# Side-chain swaps in an antibody Fv against Cas2

The target was the CRISPR-associated endoribonuclease Cas2 from Pyrodictiaceae.

Target sequence: MIVIVAYDISDDYKRDRAAKLLLSMGFQRIQRSLYAARGGREKARQVAAALKRIIDPVTDRVDIILVHDHTWETRIVIGEGANIPGAKPKPGVTLA

Starting Fv, numbered sequentially along each chain: VH: QVQLQQSGGGLVQPGGSMKIFCAASGFLSKFYAVDWVRQSPEKGLEWVAEIFLKGFSYETYYAESVKGRFTITRDDSKSRMSLQMNSLRAEDTGIYYCSGWLDDLEYWGQGTTVTVSS VL: DIQLTQTPLSLPVSLGDQASISCRSSQSLGDSSLNNPLHWYLQKPGQSPKLLIYKASNRASGVPDRFSGSGSGTDFTLKISSVEAEDLGVYFCSQSISFLTFGGGTKLEIK

Predicted structure:
Amino acid sequence: MIVIVAYDISDDYKRDRAAKLLLSMGFQRIQRSLYAARGGREKARQVAAALKRIIDPVTDRVDIILVHDHTWETRIVIGEGANIPGAKPKPGVTLA
Amino acid sequence: QVQLQQSGGGLVQPGGSMKIFCAASGFLSKFYAVDWVRQSPEKGLEWVAEIFLKGFSYETYYAESVKGRFTITRDDSKSRMSLQMNSLRAEDTGIYYCSGWLDDLEYWGQGTTVTVSS
Amino acid sequence: DIQLTQTPLSLPVSLGDQASISCRSSQSLGDSSLNNPLHWYLQKPGQSPKLLIYKASNRASGVPDRFSGSGSGTDFTLKISSVEAEDLGVYFCSQSISFLTFGGGTKLEIK
Repeated sequence: MIVIVAYDISDDYKRDRAAKLLLSMGFQRIQRSLYAARGGREKARQVAAALKRIIDPVTDRVDIILVHDHTWETRIVIGEGANIPGAKPKPGVTLA
Repeated sequence: QVQLQQSGGGLVQPGGSMKIFCAASGFLSKFYAVDWVRQSPEKGLEWVAEIFLKGFSYETYYAESVKGRFTITRDDSKSRMSLQMNSLRAEDTGIYYCSGWLDDLEYWGQGTTVTVSS
Repeated sequence: DIQLTQTPLSLPVSLGDQASISCRSSQSLGDSSLNNPLHWYLQKPGQSPKLLIYKASNRASGVPDRFSGSGSGTDFTLKISSVEAEDLGVYFCSQSISFLTFGGGTKLEIK
């Protein structure tokens, strides 16, 4: 299972804290506000609890999505994303 | 100044039920999360349950060892949190602390002893 | 869950000694004191844990200057520059990233 975290956080300080938190929990930065890590429901619960301590429930939003490894590994990636800080290089697209 | 005052506790038989309370002096609604933590000689400090503020729909989380037996609730209008403990076991014996996180500071209650023994 | 490992489990000292207690996390807690949600508590017999150091290096209100915290990432240290009698008790580290977890404790006691 892969845990995907997407967020929209208004405050710059809180947004930086969220990014650092996700990195410290073993997430990889995929896009500026999109992170992924190997893990299941327990990791998703852990992340949800942690982000609730950071975000504003009125102005901010976090989506946490669980997908199977195959679904994640076969995702279609378009563009290089050269301006994404700390992101890994774009993986090759594999079509069956 | 925020103070957490606990009440309830005492002796209960295995399989029994008990409810313990934690009152905040007028500031419970400002806590992002409020927790129960217990302490025993065998396991030390062990997190039990957590409840989030109204903006997160008072969502709750439980340690696996108490899931399905314990219920944490939060009443912001009374500045009070409670822990309903059902189907109590000897291993639930310990000192129960409430704890709340406000800004960068964590506040603790004084502790409530729960003894599960025949 | 984030596991915290404290060493030593027991630390016998003479009054006036320096003392050092280590807390190691199973995963990184951050890279600076502003984002290190690692906290230190002292528990005296019959009392609840009392906050000494929050966010790895910040002394709580009323805590003497002889207490200092340091560290980041996975390795954290609490130091007492000159142990006094009121410093005796059990020291715990804790993390507050997600679901509170605690170190096993370090008993500071007279030799």

Every structure and outcome here reflects a computed view of the interface, not a lab measurement.

## 1. VH F52Q

VH F52Q was a predicted regression from the running best, then the starting Fv. In CDR-H2, Phe52 had rested against target Ala49 and Lys52, whereas the glutamine mutant could not be placed reliably. A polar amide was probably a poor substitute for a ring covering a methyl group and a lysine's hydrocarbon stem.

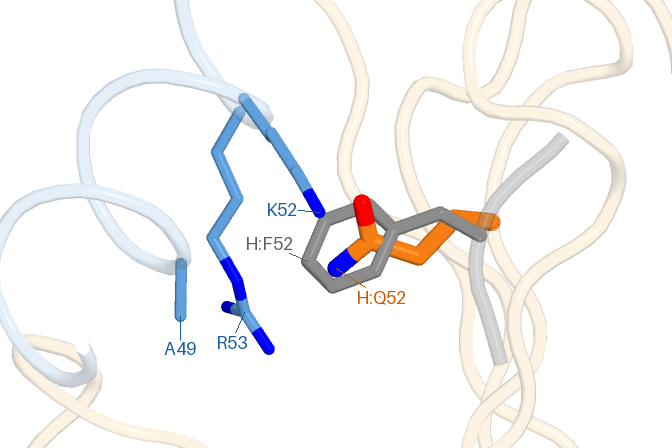
VH F52Q near target Ala49, Lys52 and Arg53, with the old side chain gray, the new one orange and target residues blue. Only one of the repeated predictions is pictured each time, with dashes for its possible hydrogen bonds; the text follows the consensus of the predictions, so the two can differ.

## 2. VL K55A

With VL K55A, the modelled binder underperformed the running best. Lys55 in CDR-L2 had no consistent contact with the target, yet trimming it left the binding mode uncertain. The contacts did not explain this loss.

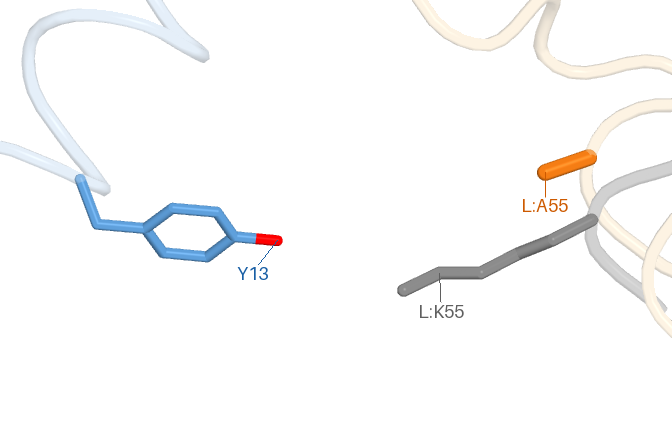
VL K55A overlaid on the earlier pose, with target Tyr13.

## 3. VH G55D

VH G55D made the binder less sticky toward the target in the prediction. Gly55 in CDR-H2 had only grazed target Pro57, and no dependable complex emerged with aspartate. Glycine allows backbone angles that other residues resist, so the loop may have needed it to turn.

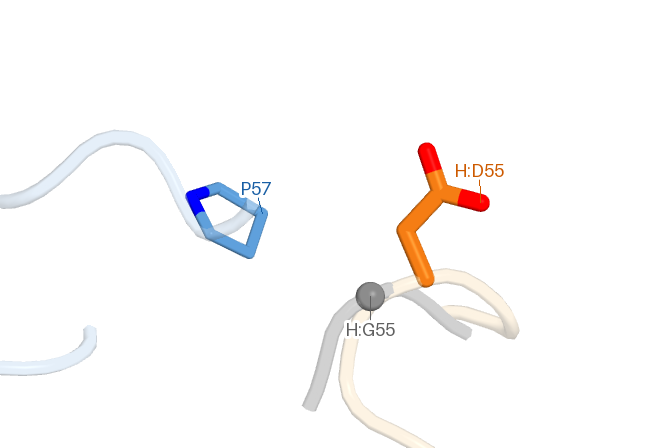
VH G55D overlaid on the earlier pose, with target Pro57.

## 4. VH F52L and VH G55W

Together, VH F52L and G55W were predicted to disfavor complex formation. One swap removed the ring lying against target Ala49 and Lys52, and the other put a bulky indole where glycine had skimmed target Pro57. The resulting pose was unreliable, and either change could have been responsible.

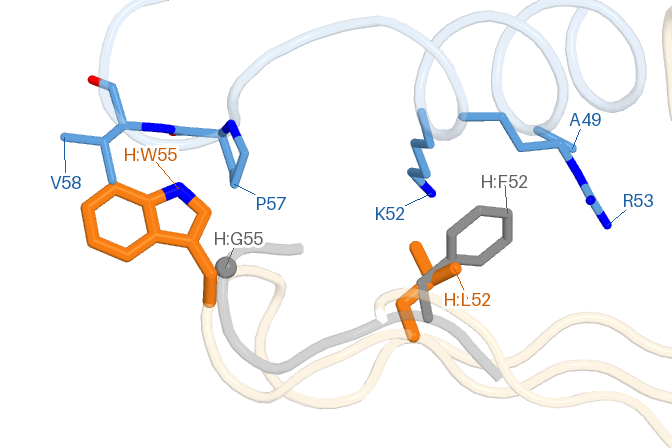
VH F52L and G55W overlaid on the earlier pose, with target Ala49, Lys52, Arg53, Pro57 and Val58.

## 5. VL G30P

The VL G30P mutant's predicted engagement with the target remained about steady. Proline in CDR-L1 settled against target Ser24, which glycine had hardly reached. VH Asp104 gained a salt bridge to target Arg17, and VL Leu34 met target Tyr13 and Asp16, but VL Ser98 lost its hydrogen bond to the backbone of target Gln46. These shifts may have cancelled out, and the swap was not kept.

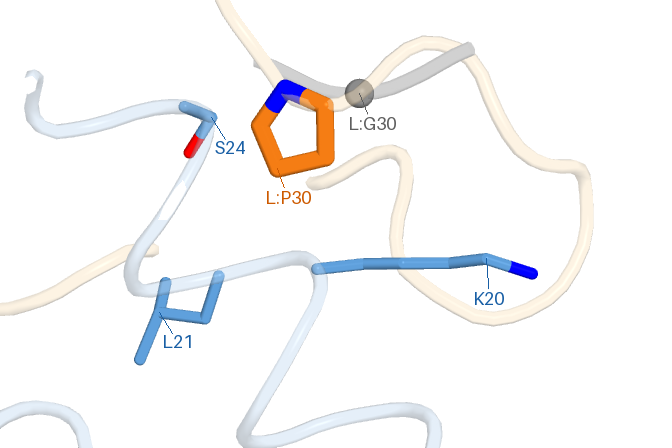
VL G30P with target Lys20, Leu21 and Ser24.

## 6. VH D35E and VL I97E

VH D35E with VL I97E was a computed step back from the running best. Asp35 in CDR-H1 had formed a salt bridge with target Arg53, and Ile97 in CDR-L3 had leaned on target Leu21. The mutant had no trustworthy pose. A longer acid could have upset the salt bridge, or a new charge could have been costly beside leucine, but the swaps were not tested separately.

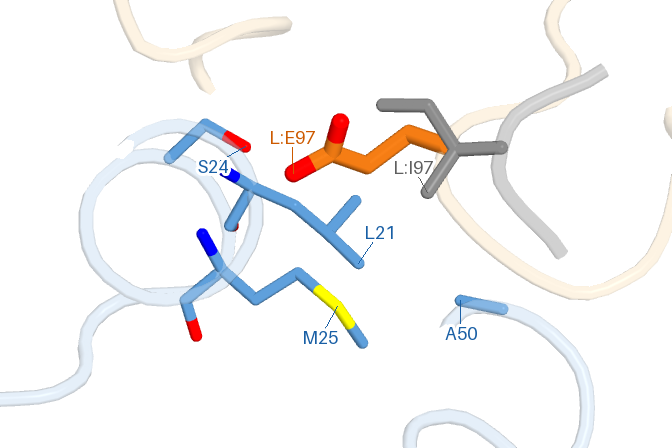
VL I97E overlaid on the earlier pose, with target Leu21, Ser24, Met25 and Ala50.

## 7. VL D31K

Assessed in the model, VL D31K fell short of the running best. Asp31 in CDR-L1 had been just within reach of target Lys20, and the charge reversal left the docking unresolved. Repulsion between the lysines was a plausible cause, although the original contact was marginal.

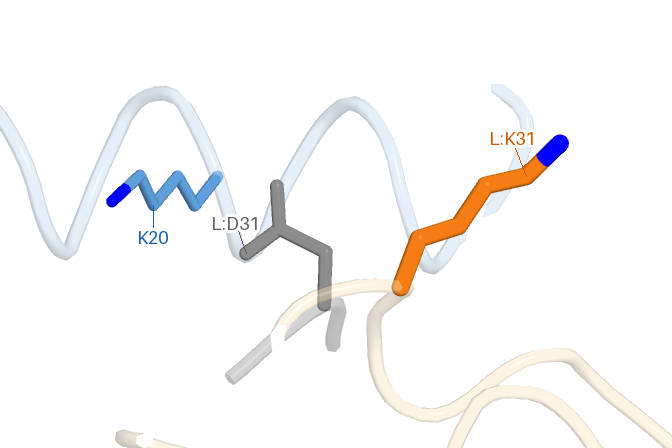
VL D31K overlaid on the earlier pose, with target Lys20.

## 8. VH F56S

VH F56S reduced the binder's predicted stickiness toward the target. Phe56 in CDR-H2 had spread across target Lys52, Ile55 and Pro57, where a helix gives way to a loop. The serine mutant found no convincing placement, probably because a small polar side chain could not cover that largely nonpolar surface.

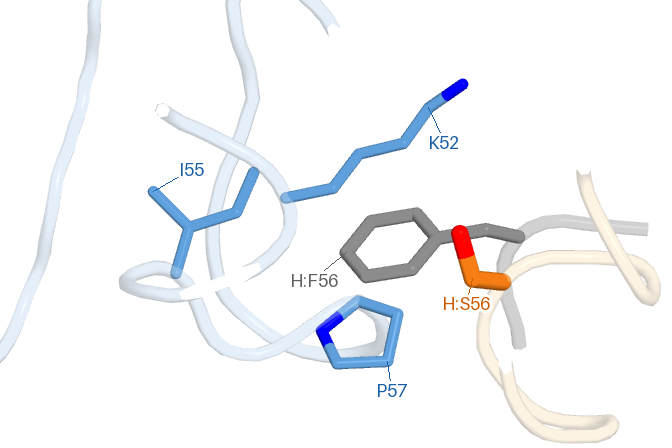
VH F56S overlaid on the earlier pose, with target Lys52, Ile55 and Pro57.

## 9. VL K55D

VL K55D likely disfavored complex formation, according to the model. Like alanine, aspartate left the pose in doubt, although VL Lys55 had no lasting partner on the target. The lysine may have mattered indirectly, perhaps by supporting nearby loops, but the contacts offered no explanation.

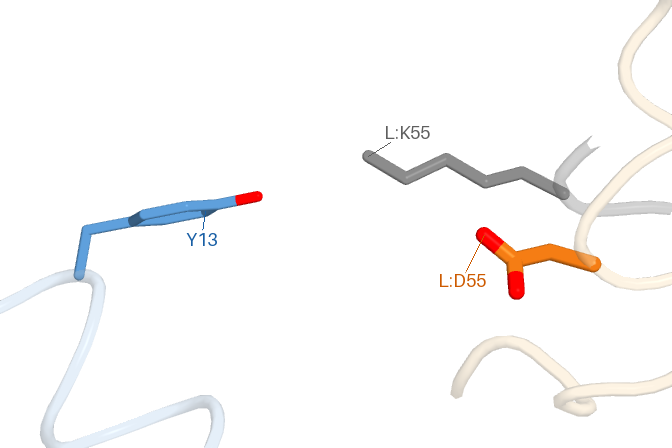
VL K55D overlaid on the earlier pose, with target Tyr13.

## 10. VH Y32R and VL I97L

With VH Y32R and VL I97L, predicted engagement intensified greatly, and this mutant became the running best. Tyr32 in CDR-H1 had merely brushed target Lys14, Lys52 and Ile55. Arginine hydrogen-bonded to the backbone of target Lys52 and Ile55 and lay against target Arg53. VL Leu97 kept the contact that isoleucine had made with target Leu21.

Arginine is well suited to donating hydrogen bonds to the free carbonyls at the end of a helix, which may be why it fitted such a basic neighborhood. That was the more visible change, but no mutant isolated either swap, so the credit went to the pair.

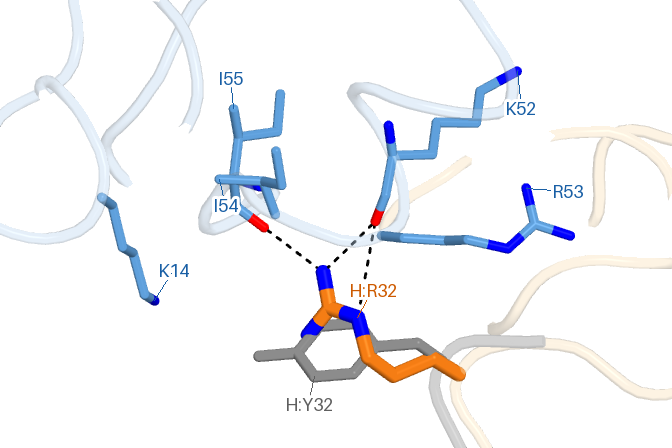
VH Y32R with target Lys14, Lys52, Arg53, Ile54 and Ile55.

## 11. VH E106Y

VH E106Y was a predicted improvement on the running best and was carried forward. Glu106 in CDR-H3 had made no persistent target contact, while tyrosine formed a hydrogen bond with target Arg53. Glutamate might seem the natural partner for arginine, but the longer, more rigid tyrosine apparently put a polar group where it could be used.

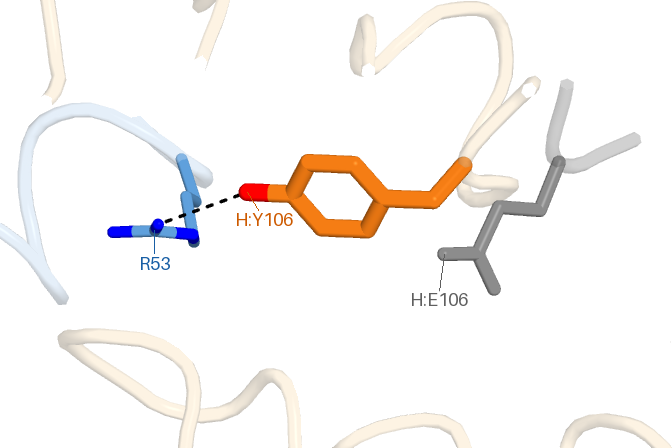
VH E106Y with target Arg53.

## 12. VL S28P

With VL S28P, the modelled binder performed much like the running best, and the swap was dropped. Serine and proline both only skimmed target Ser24, suggesting that this CDR-L1 position was too peripheral for the exchange to matter.

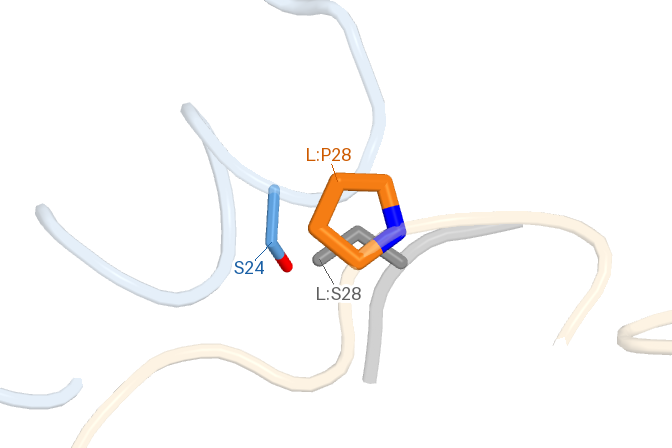
VL S28P with target Ser24.

## 13. VL F99L

VL F99L left the binder about as sticky as before in the prediction. Phe99 in CDR-L3 had covered target Arg45, Gln46 and Ala49, and leucine retained all but Gln46. Meanwhile, VL Asp1 gained a salt bridge to target Arg45, VL Ser98 met target Ala50, and VH Lys67 no longer sat near the like charge of target Arg45. These adjustments may have offset the smaller side chain. Phenylalanine stayed.

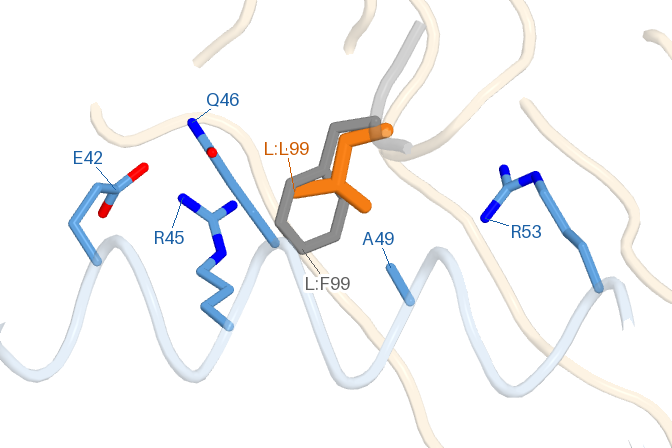
VL F99L with target Glu42, Arg45, Gln46, Ala49 and Arg53.

## 14. VL L34N

VL L34N was predicted to leave complex formation essentially unaffected. Leu34 in CDR-L1 had nestled among target Arg17, Lys20 and Leu21, whereas asparagine made only glancing contact with Lys20. A new salt bridge from VH Asp104 to target Arg17 possibly made up for the lost packing. The swap was not retained.

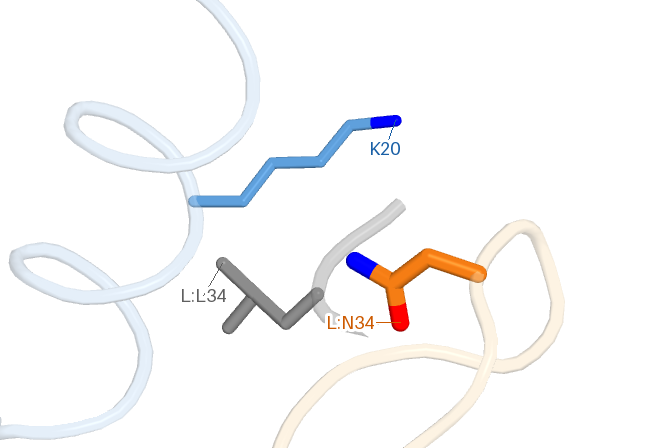
VL L34N with target Lys20, the old binder overlaid on the new pose.

## 15. VH W101L

The VH W101L mutant's computed engagement strengthened, making it the running best. Trp101 in CDR-H3 had no stable hold on the target, but the smaller leucine tucked against target Arg53. VH Asp104 also gained the salt bridge to target Arg17, and VL Asn35 hydrogen-bonded to target Tyr13.

Removing bulk may have let the loops seat more closely. The salt bridge alone was an unlikely explanation, since it had also appeared in mutants that brought no gain.

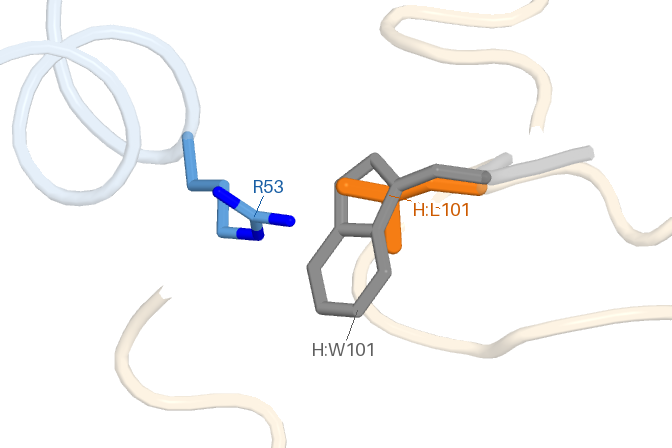
VH W101L with target Arg53.

## 16. VH S57D

VH S57D brought no real predicted change from the running best and was set aside. Neither serine nor aspartate at this CDR-H2 position engaged the target consistently. An extra negative charge seemed to offer little without a partner, even against this basic site.

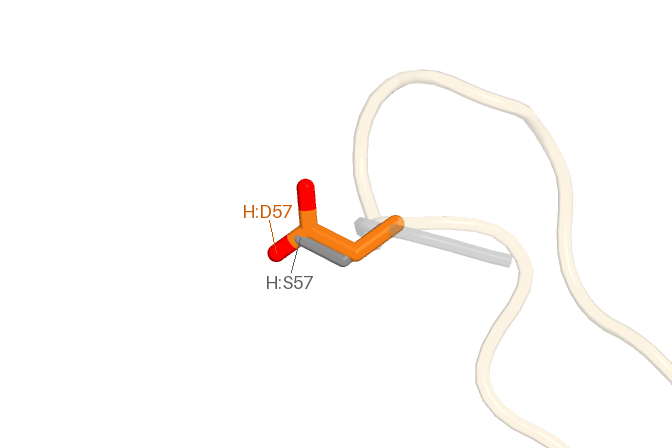
VH S57D, with no target residue close enough to be drawn.

## 17. VL S96E and VL L97F

Carrying VL S96E and L97F, the modelled binder underperformed the running best. In CDR-L3, Ser96 had scarcely met target Arg53, while Glu96 hydrogen-bonded to it through its own backbone. VL Phe97 kept the contact with target Leu21 and added target Met25. These extra contacts did not explain the decline, though an unpaired carboxylate or a crowded ring could have outweighed them.

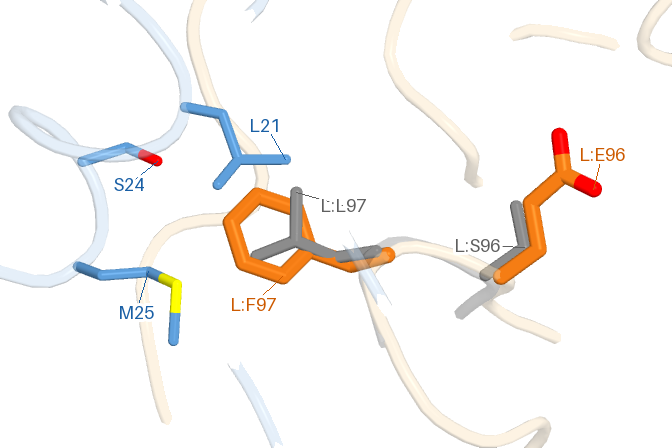
VL S96E and L97F with target Leu21, Ser24 and Met25.

## 18. VH F52L and VL S28N

VH F52L with VL S28N made the binder far less sticky in the prediction. VH Leu52 still touched target Lys52 but lost Ala49, while VL Asn28 made fuller contact with target Ser24. VH Glu59 lost its packing against target Lys52, and target Arg45 lost both the packing of VH Tyr61 and a hydrogen bond from the VH Tyr62 backbone. VL Asp1 gained a backbone hydrogen bond to target Glu42 and a salt bridge to target Arg45, evidently too little to compensate.

Losing the ring may have loosened this stretch of VH, in line with the other Phe52 replacements, although F52L was never tested alone.

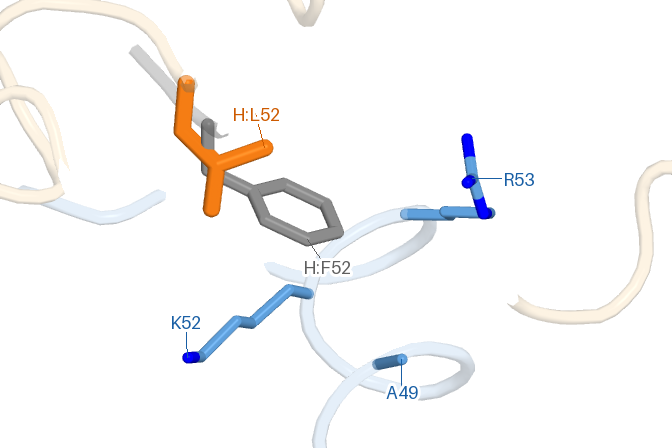
VH F52L with target Ala49, Lys52 and Arg53.

## The best design and what this target wants

The best design was mutant 15, carrying VH Y32R, W101L and E106Y with VL I97L. It was predicted to be far better than the starting Fv, with moderate confidence in its interface.

Final sequences: VH: QVQLQQSGGGLVQPGGSMKIFCAASGFLSKFRAVDWVRQSPEKGLEWVAEIFLKGFSYETYYAESVKGRFTITRDDSKSRMSLQMNSLRAEDTGIYYCSGLLDDLYYWGQGTTVTVSS VL: DIQLTQTPLSLPVSLGDQASISCRSSQSLGDSSLNNPLHWYLQKPGQSPKLLIYKASNRASGVPDRFSGSGSGTDFTLKISSVEAEDLGVYFCSQSLSFLTFGGGTKLEIK

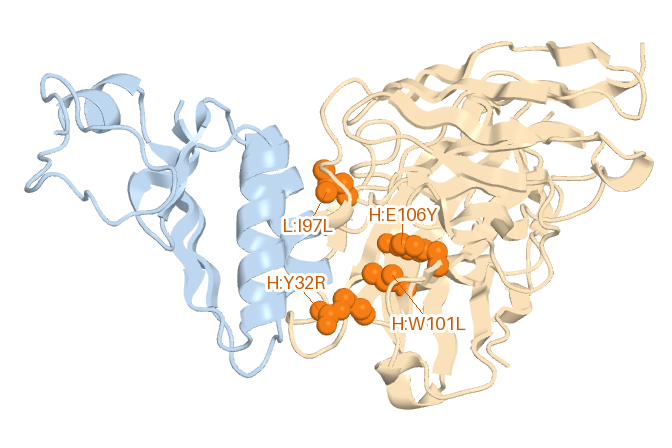
The final complex, with the target pale blue, the binder pale orange and side chains that differ from the start as orange spheres.

The predictions favored surrounding the helix end at target Lys52 and Arg53 with mixed chemistry. VH Glu59 and Glu50 supplied salt bridges, while the rings of VH Phe52 and Phe56 covered the neighboring nonpolar surface. VH Arg32 donated hydrogen bonds to the target backbone, and compact VH Leu101 and long, polar VH Tyr106 both reached target Arg53.

On VL, the predictions favored an aliphatic residue at position 97 against target Leu21. VL Leu34 and Phe99 broadened the interface but tolerated asparagine and leucine, respectively.

The changes to avoid, by these predictions, were removing either CDR-H2 phenylalanine, replacing VH Gly55 or VL Lys55, and reversing the charge of VL Asp31. Although the site was rich in lysine and arginine, no mutant that introduced an acid came out ahead, so the fit and reach of a side chain appeared to count for more than added negative charge.